The target is UPF0235 protein Desgi_3615, from Eubacteriales.

Target sequence: MLDIKEDAGGVSIKIRVQPRAAKNQVSGVMEGALKVRLTAPPVDGAANKACCAFVAELLGVAKGRVAISQGHTGRNKTVRVEGLTAGQVLEKLNY

Starting antibody Fv, with heavy (H:) and light (L:) chains each numbered sequentially: VH: QVQLQESGPGLVKPSQTLSLTCSFSGFKLTKPLHQVGWIRQPSGKGLEWLAYISVQYGPDYNPSLKSRLTISKDTSKNQVSLKITSVTAADTAVYFCARAFLGVAEYWGQGTLVTVSS VL: DIQMTQSTSSLSASVGDRVTITCRASQRISKALAWYQQKPGKAVKLLIYYASLLRSGVPSRFSGSGSGTDYTLTISSLQQEDFATYFCQQASFSPLTFGQGTKLEIK

Predicted complex (target, then binder):
Amino acid sequence: MLDIKEDAGGVSIKIRVQPRAAKNQVSGVMEGALKVRLTAPPVDGAANKACCAFVAELLGVAKGRVAISQGHTGRNKTVRVEGLTAGQVLEKLNY
Amino acid sequence: QVQLQESGPGLVKPSQTLSLTCSFSGFKLTKPLHQVGWIRQPSGKGLEWLAYISVQYGPDYNPSLKSRLTISKDTSKNQVSLKITSVTAADTAVYFCARAFLGVAEYWGQGTLVTVSS
Amino acid sequence: DIQMTQSTSSLSASVGDRVTITCRASQRISKALAWYQQKPGKAVKLLIYYASLLRSGVPSRFSGSGSGTDYTLTISSLQQEDFATYFCQQASFSPLTFGQGTKLEIK
């Protein structure tokens, strides 16, 4: 199951990134993390930018409300999303 | 409207292979966070998860039964099948097909009874 | 494996009663907890997911709460159609596991 940490201002979500994919897509859940495939190369800056942009698109929020809070240099990242509840995240992911 | 329908043999002899088919409508198994699979309930007892399958994740089995289970999908027919080998009386149960989101069964079939008896 | 324990197997109540059904996980499950309603001859219904989120179309008299290991389903005013068996299920860890059920019977 996806591990979503909620506080008064938003949510934090664990993401497992697979770079150099054919398209950006959600590919499952592993050990509490949302698995995502990204077209971006495995260069940390490009992967981080692509990860945040994809999460913003997926959850229907402005890109400025999404940031990497942990894992800037690895494939296992924590993403902070401002202004959503865990229920809203789950609804957006149940597409 | 999401619907799932189980189809099974009703009666299976011990040591044989139990085969089940779930036919579903109102959705395609194409979304990465959706699963279709099987949950069973022996008479008067609790529910036991058997297996889910998803497009991206593939099969996921209950480890206690994994050696006897095979789940497969036929996306063109909107079907998911389960085989259980070497059945015993302990496999007598109602078998439910379900569509899940993140492991939570949102839609269930009516169930089909399978009895394992000589 | 995570064992889900519903300490009460059977509960008698009257229409209009407030009913609480409990479920305990053998270890913490990050609110990945669902509640289901089962009636004979009918498809099982999902009531609650993520411990407290009400599924669309489920009456508001149903609510869920809890965190960590301890979870509850509450029916604020019991209706005739609510007599059924209720199961909890955790979705945090494989294998997915269910409580053994609580049968709610009319008094």
């Amino acid at each position: 199951m996806l591990d979503i940490k909620e506080d008064a201002g938003g949510v934090s979500i664990k993401i497992r990134v697979q770079p150099r994919a054919a398209k950006n897509q959600v590919s499952g859940v592993m050990e509490g993390a949302l698995k995502v495939r990204l077209t971006a190369p495995p260069v940390d800056g490009a992967a981080n930018k692509a990860c945040c942009a994809f999460v913003a698109e997926l959850l229907g929020v402005a890109k400025g409300r999404v940031a990497i809070s942990q894992g800037h240099t690895g494939r296992n990242k924590t993403v902070r999303v401002e202004g959503l509840t865990a229920g809203q995240v789950l609804e957006k992911l149940n597409y | 409207q999401v619907q799932l329908q189980e189809s099974g043999p009703g009666l299976v002899k011990p040591s044989q292979t139990l085969s089940l088919t779930c036919s579903f409508s109102g959705f395609k198994l194409t979304k990465p966070l959706h699963q279709v699979g099987w949950i069973r309930q022996p008479s008067g007892k609790g529910l036991e998860w058997l297996a889910y399958i998803s497009v991206q994740y593939g099969p996921d089995y209950n480890p206690s039964l994994k050696s006897r289970l095979t789940i497969s999908k036929d996306t063109s027919k909107n079907q998911v099948s389960l085989k259980i080998t070497s059945v015993t009386a302990a496999d007598t149960a109602v078998y439910f097909c379900a569509r899940a989101f993140l492991g939570v069964a949102e839609y269930w079939g009516q169930g089909t009874l399978v009895t394992v008896s000589s | 494996d995570i064992q889900m324990t519903q300490s009460t197997s059977s509960l008698s109540a009257s229409v209009g009663d407030r009913v609480t059904i409990t479920c305990r996980a053998s270890q913490r499950i990050s609110k990945a907890l669902a509640w289901y309603q089962q009636k004979p001859g009918k498809a099982v219904k999902l009531l609650i997911y993520y411990a407290s989120l009400l599924r669309s179309g489920v009456p508001s008299r149903f609510s869920g709460s809890g965190s960590g290991t301890d979870y509850t389903l509450t029916i604020s005013s019991l209706q005739q159609e609510d007599f059924a068996t209720y199961f909890c299920q955790q979705a945090s860890f494989s294998p997915l596991t269910f409580g053994q059920g609580t049968k709610l019977e009319i008094k």

All structures and binding outcomes here are computed predictions, and none has been measured.

Q: What happens with H:E106→Q, in CDR-H3?

A: Predicted binding is weaker. The glutamate hydrogen-bonds to target N94, while the mutant cannot be placed on the target with confidence. Glutamine has nearly the same shape but no charge, which suggests that the carboxylate matters.

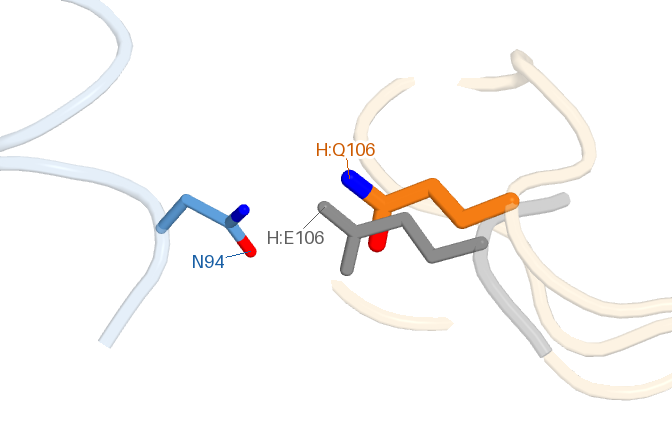
H:E106→Q beside target N94, with the old side chain in gray, the new one in orange and target residues in blue. These views use one predicted model apiece and draw its polar contacts as dashes; the text counts only contacts that most of the models share.

Q: How does H:K31→E/L:S92→I, in CDR-H1 and CDR-L3, fare?

A: The pair weakens predicted binding. In the parent sequence, H:K31 lies against target Y95 and L:S92 grazes target M1. The mutant has no reliable pose, and the charge reversal cannot be separated from the added bulk.

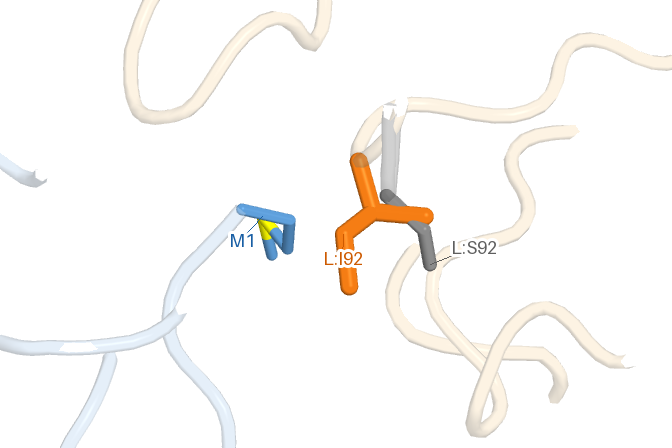
L:S92→I near target M1, with the mutant laid onto the parent's pose.

Q: What about L:S92→P alone?

A: Predicted binding is again weaker, and the docking is uncertain. Serine's faint contact with target M1 explains little. Proline restricts the backbone and removes its amide hydrogen, so it may distort the loop.

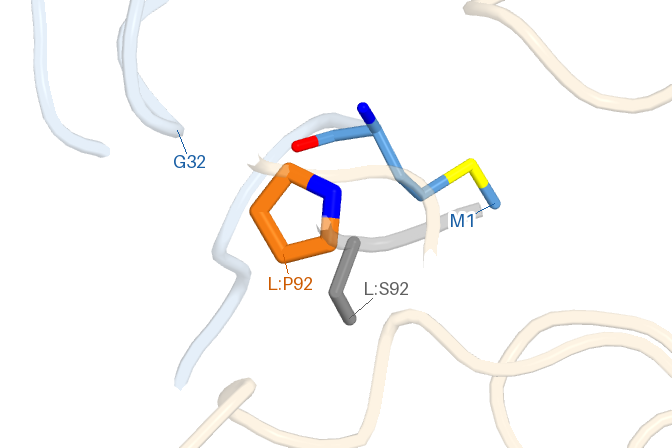
L:S92→P with target M1 and G32.

Q: What follows from H:F101→L/L:Y49→R, in CDR-H3 and the light framework?

A: This mutant is predicted to bind more weakly. H:F101 rests on target L90, L93 and N94, and L:Y49 brushes L90, but no dependable pose emerges once both are replaced. Either a smaller side chain or a new charge could suit this largely nonpolar patch poorly.

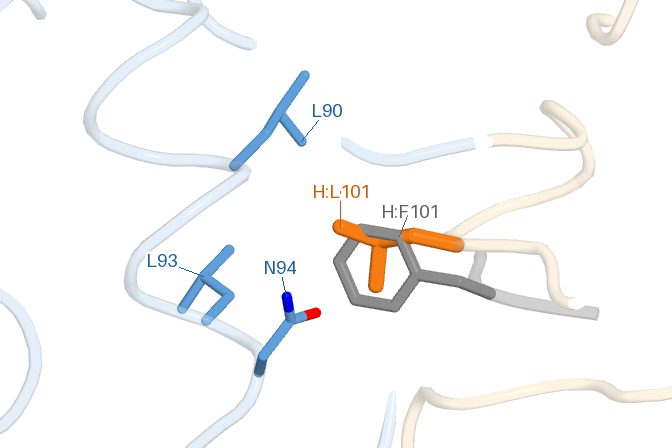
H:F101→L with target L90, L93 and N94.

Q: What does H:L102→M do in CDR-H3?

A: Predicted binding is much stronger, and this mutant becomes the parent sequence. Leucine contacts target M1 and V29. Methionine keeps both and also reaches target L2, L90 and L93, while L:Y49 settles against L90. Its longer, unbranched side chain probably threads further into this hydrophobic cluster.

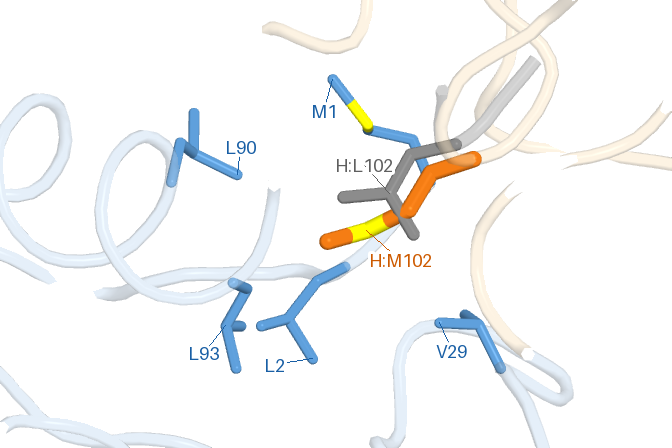
H:L102→M among target M1, L2, V29, L90 and L93.

Q: How does the new parent sequence respond to H:E106→Y?

A: Its predicted binding becomes much weaker. Glutamate's hydrogen bond to target N94 gives way to a complex with no trustworthy arrangement. Both tyrosine and glutamine can form hydrogen bonds, so the position seems to need the negative charge, and the ring may add crowding.

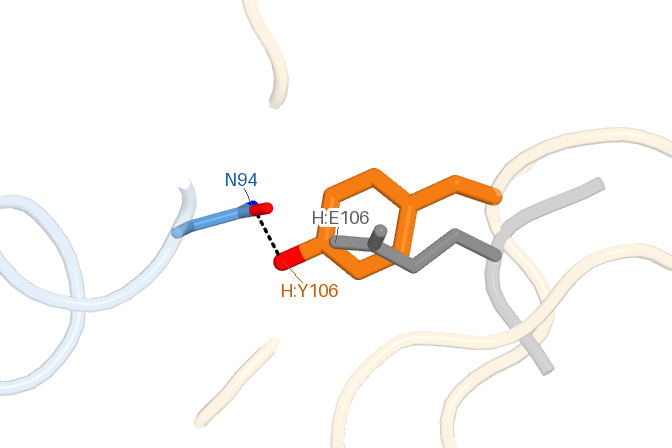
H:E106→Y beside target N94.

Q: Does the framework substitution L:Y49→I make a difference?

A: Predicted binding is about the same, and the parent sequence is kept. Tyrosine leans on target L90, whereas isoleucine meets target M1. Contacts of L:S30 with target D3 and L:Y50 with target M1 disappear. The aromatic ring at L:49 appears dispensable.

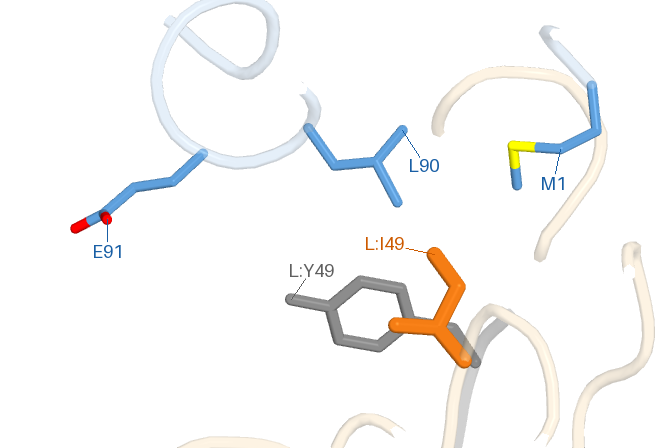
L:Y49→I with target M1, L90 and E91.

Q: What is the effect of H:H34→Q, in CDR-H1?

A: There is little change in predicted binding, so histidine stays. It hydrogen-bonds to target N94, while glutamine finds no lasting partner. H:P32 also loses target S27, and H:Y57 loses target K35. A hydrogen bond can evidently appear in a model without being essential.

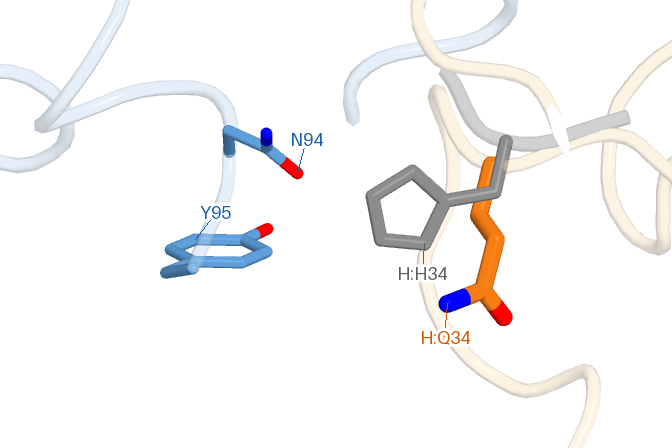
H:H34→Q near target N94 and Y95.

Q: And its neighbour, H:L33→Y?

A: Predicted binding is far weaker. Leucine nestles against target V26, G28 and L34, and the tyrosine mutant finds no convincing placement. That nonpolar spot is probably too tight for a long ring with a polar tip.

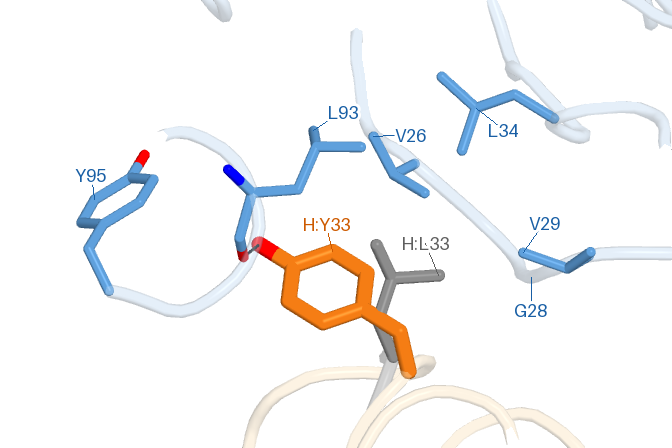
H:L33→Y with target V26, G28, V29, L34, L93 and Y95.

Q: What comes of L:A91→I, in CDR-L3?

A: Predicted binding holds roughly level, and alanine is retained. Its backbone hydrogen-bonds to the backbone of target M1, which isoleucine only skims. H:Y57 loses target K35 and L:S30 loses target D3. The contacts do not explain why these losses cost so little.

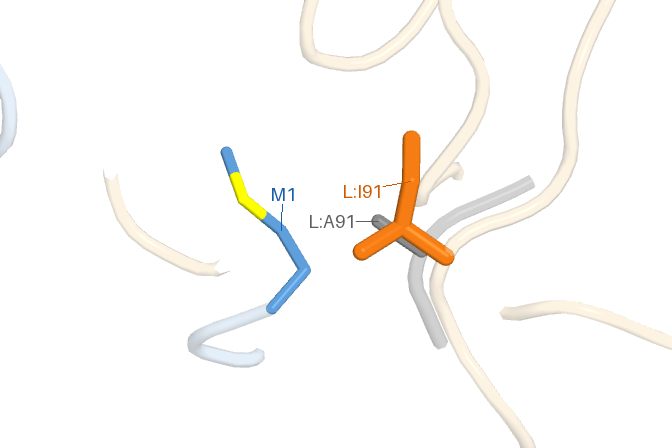
L:A91→I beside target M1.

Q: How does L:S30→Y/L:Y49→W, in CDR-L1 and the framework, compare?

A: It has weaker predicted binding. Both larger side chains keep their partners, target D3 for L:30 and target L90 for L:49, but H:L33 loses target L34. The bulk may shift how the antibody sits, though neither substitution can be singled out.

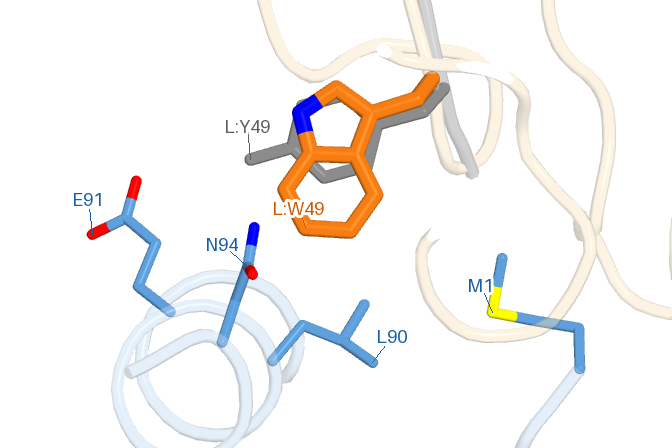
L:Y49→W with target M1, L90, E91 and N94.

Q: What happens with H:Q56→L/L:F93→S, in CDR-H2 and CDR-L3?

A: Predicted binding is far stronger, and both substitutions enter the parent sequence. Glutamine only brushes target Q25, V26, S27 and R37, whereas leucine sits against S27. Neither residue at L:93 contacts the target steadily. Firmer packing at H:56 is a plausible cause, but an indirect contribution from the light chain cannot be excluded.

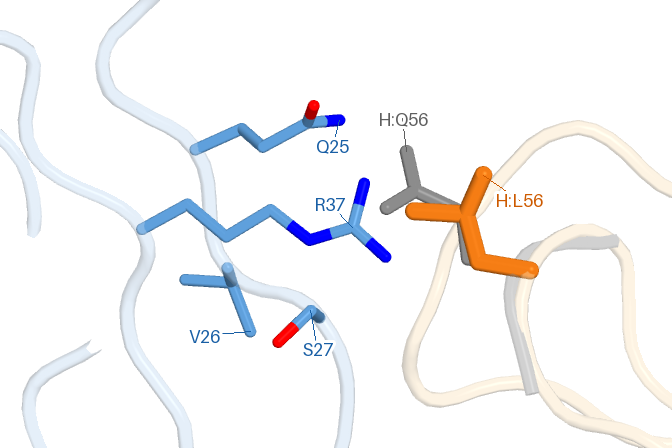
H:Q56→L with target Q25, V26, S27 and R37.

Q: What does a swap between isomers, H:L33→I, do?

A: It makes predicted binding much weaker. Leucine's packing against target V26, G28 and L34 gives way to glancing contact with V26, G28 and L93. A new hydrogen bond from H:K31 to the backbone of target Y95 does not compensate. Isoleucine branches closer to the backbone, so shape seems to matter beyond hydrophobicity.

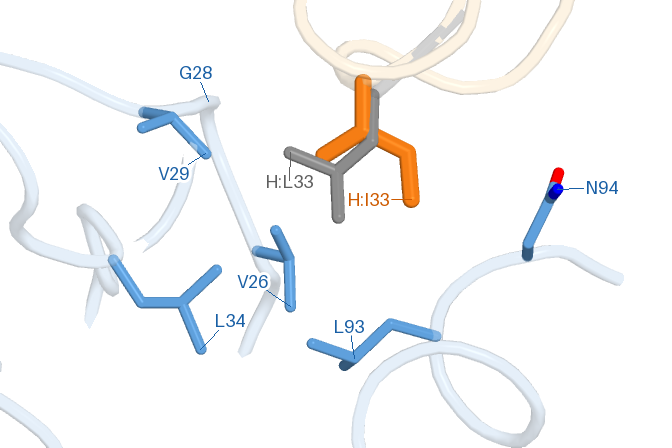
H:L33→I with target V26, G28, V29, L34, L93 and N94.

Q: How does H:Y57→E, in CDR-H2, turn out?

A: Stronger predicted binding results, and the glutamate is carried forward. Tyrosine lies against target K35, while glutamate forms a salt bridge with that lysine and also contacts target S27. Pairing opposite charges likely accounts for the gain.

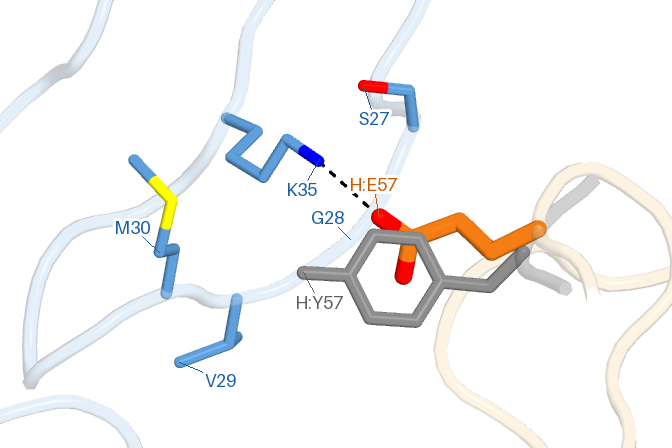
H:Y57→E with target S27, G28, V29, M30 and K35.

Q: What if H:M102→L restores the starting residue in CDR-H3?

A: Predicted binding weakens. In the parent sequence, methionine contacts target M1, L2, V29, L90 and L93, and shares a backbone hydrogen bond with M1. Leucine keeps only V29, and L:Y50 loses target M1 too. This supports the idea that methionine's reach is what helps.

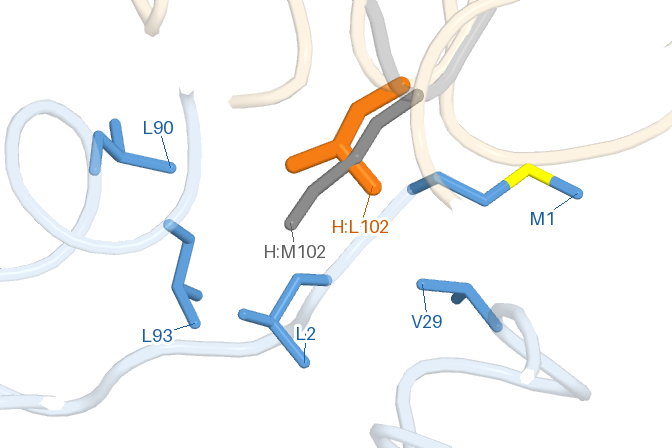
H:M102→L among target M1, L2, V29, L90 and L93.

Q: What is the result of H:P32→F, in CDR-H1?

A: The mutant's predicted binding is weaker. Proline covers target V26 and S27, but phenylalanine, despite its size, retains only V26. The compact proline may fit this strand better, or may hold the loop in shape for H:L33.

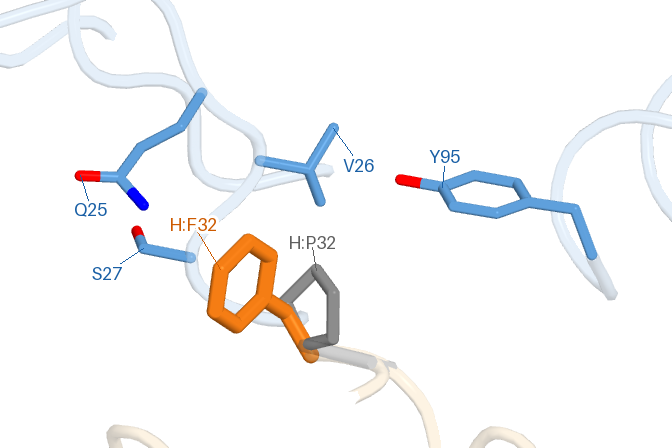
H:P32→F with target Q25, V26, S27 and Y95.

Q: Where does H:F101→N/L:Y50→Q, in CDR-H3 and CDR-L2, lead?

A: To much weaker predicted binding. At H:101, packing against target L90, L93 and N94 is exchanged for a hydrogen bond to the N94 backbone and contact with target Y95. At L:50, glutamine keeps target M1 and L90 but loses A86 and the hydrogen bond to the I4 backbone.

Elsewhere, H:K31 gains target N94, and H:M102 and H:V104 gain target Y95. However, H:M102 leaves target L2 and L90, and H:H34 loses its bond to target N94. Together, the two amides seem to cover the hydrophobic patch less well than the rings do.

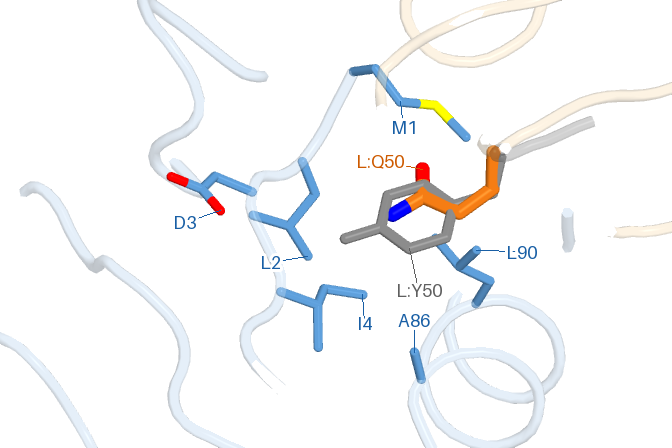
L:Y50→Q with target M1, L2, D3, I4, A86 and L90.

Q: What does H:L33→V/H:E57→H do in CDR-H1 and CDR-H2?

A: Predicted binding comes out weaker. Valine only grazes target V26 and L93, where leucine fits against V26, G28 and L34. Histidine hydrogen-bonds to the backbone of target S27 but gives up the salt bridge to target K35. H:M102 also loses target L90, and L:S30 loses target D3. Either substitution could be responsible.

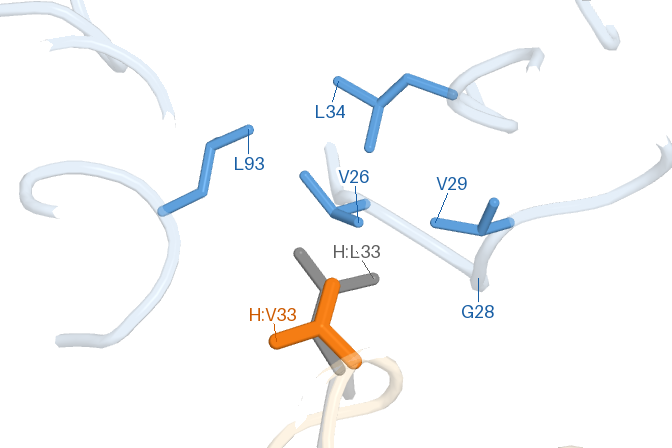
H:L33→V with target V26, G28, V29, L34 and L93.

The best design overall carries H:Q56→L/H:Y57→E/H:L102→M/L:F93→S. Its predicted binding is much stronger than that of the starting antibody, and its interface is modelled with confidence.

Final sequence: VH: QVQLQESGPGLVKPSQTLSLTCSFSGFKLTKPLHQVGWIRQPSGKGLEWLAYISVLEGPDYNPSLKSRLTISKDTSKNQVSLKITSVTAADTAVYFCARAFMGVAEYWGQGTLVTVSS VL: DIQMTQSTSSLSASVGDRVTITCRASQRISKALAWYQQKPGKAVKLLIYYASLLRSGVPSRFSGSGSGTDYTLTISSLQQEDFATYFCQQASSSPLTFGQGTKLEIK

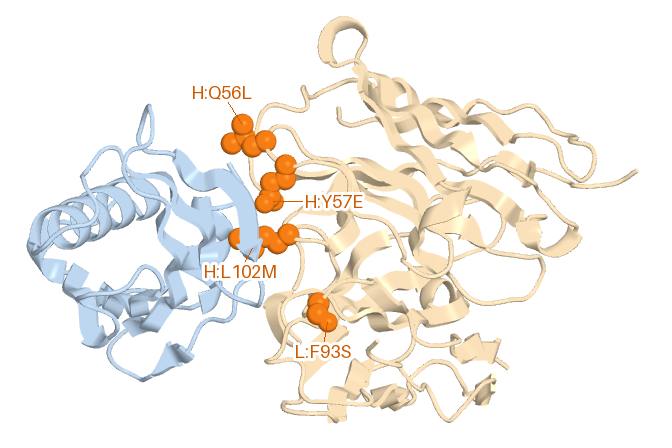
The whole final complex, with the target in pale blue, the binder in pale orange and the side chains that differ from the start as orange spheres.

For this target, the predictions favor hydrophobic coverage of the patch formed by its M1, L2, V29 and helical L90 and L93. A long, flexible methionine at H:102 spans that patch, flanked by aromatic H:F101 and L:Y50, although those rings are only tested in double mutants. Along the target's strands, the predictions favor compact proline at H:32, leucine specifically at H:33, and glutamate at H:57 opposite target K35. Leucine at H:56 and serine at L:93 are favored as a pair, and glutamate is preferred at H:106, facing target N94.

H:34, L:49 and L:91 each tolerate a substitution without gain. The predictions argue against β-branched or aromatic residues at H:33, a bulky ring at H:32, neutral replacements at H:106, proline at L:92, and trading both rings at H:101 and L:50 for polar amides.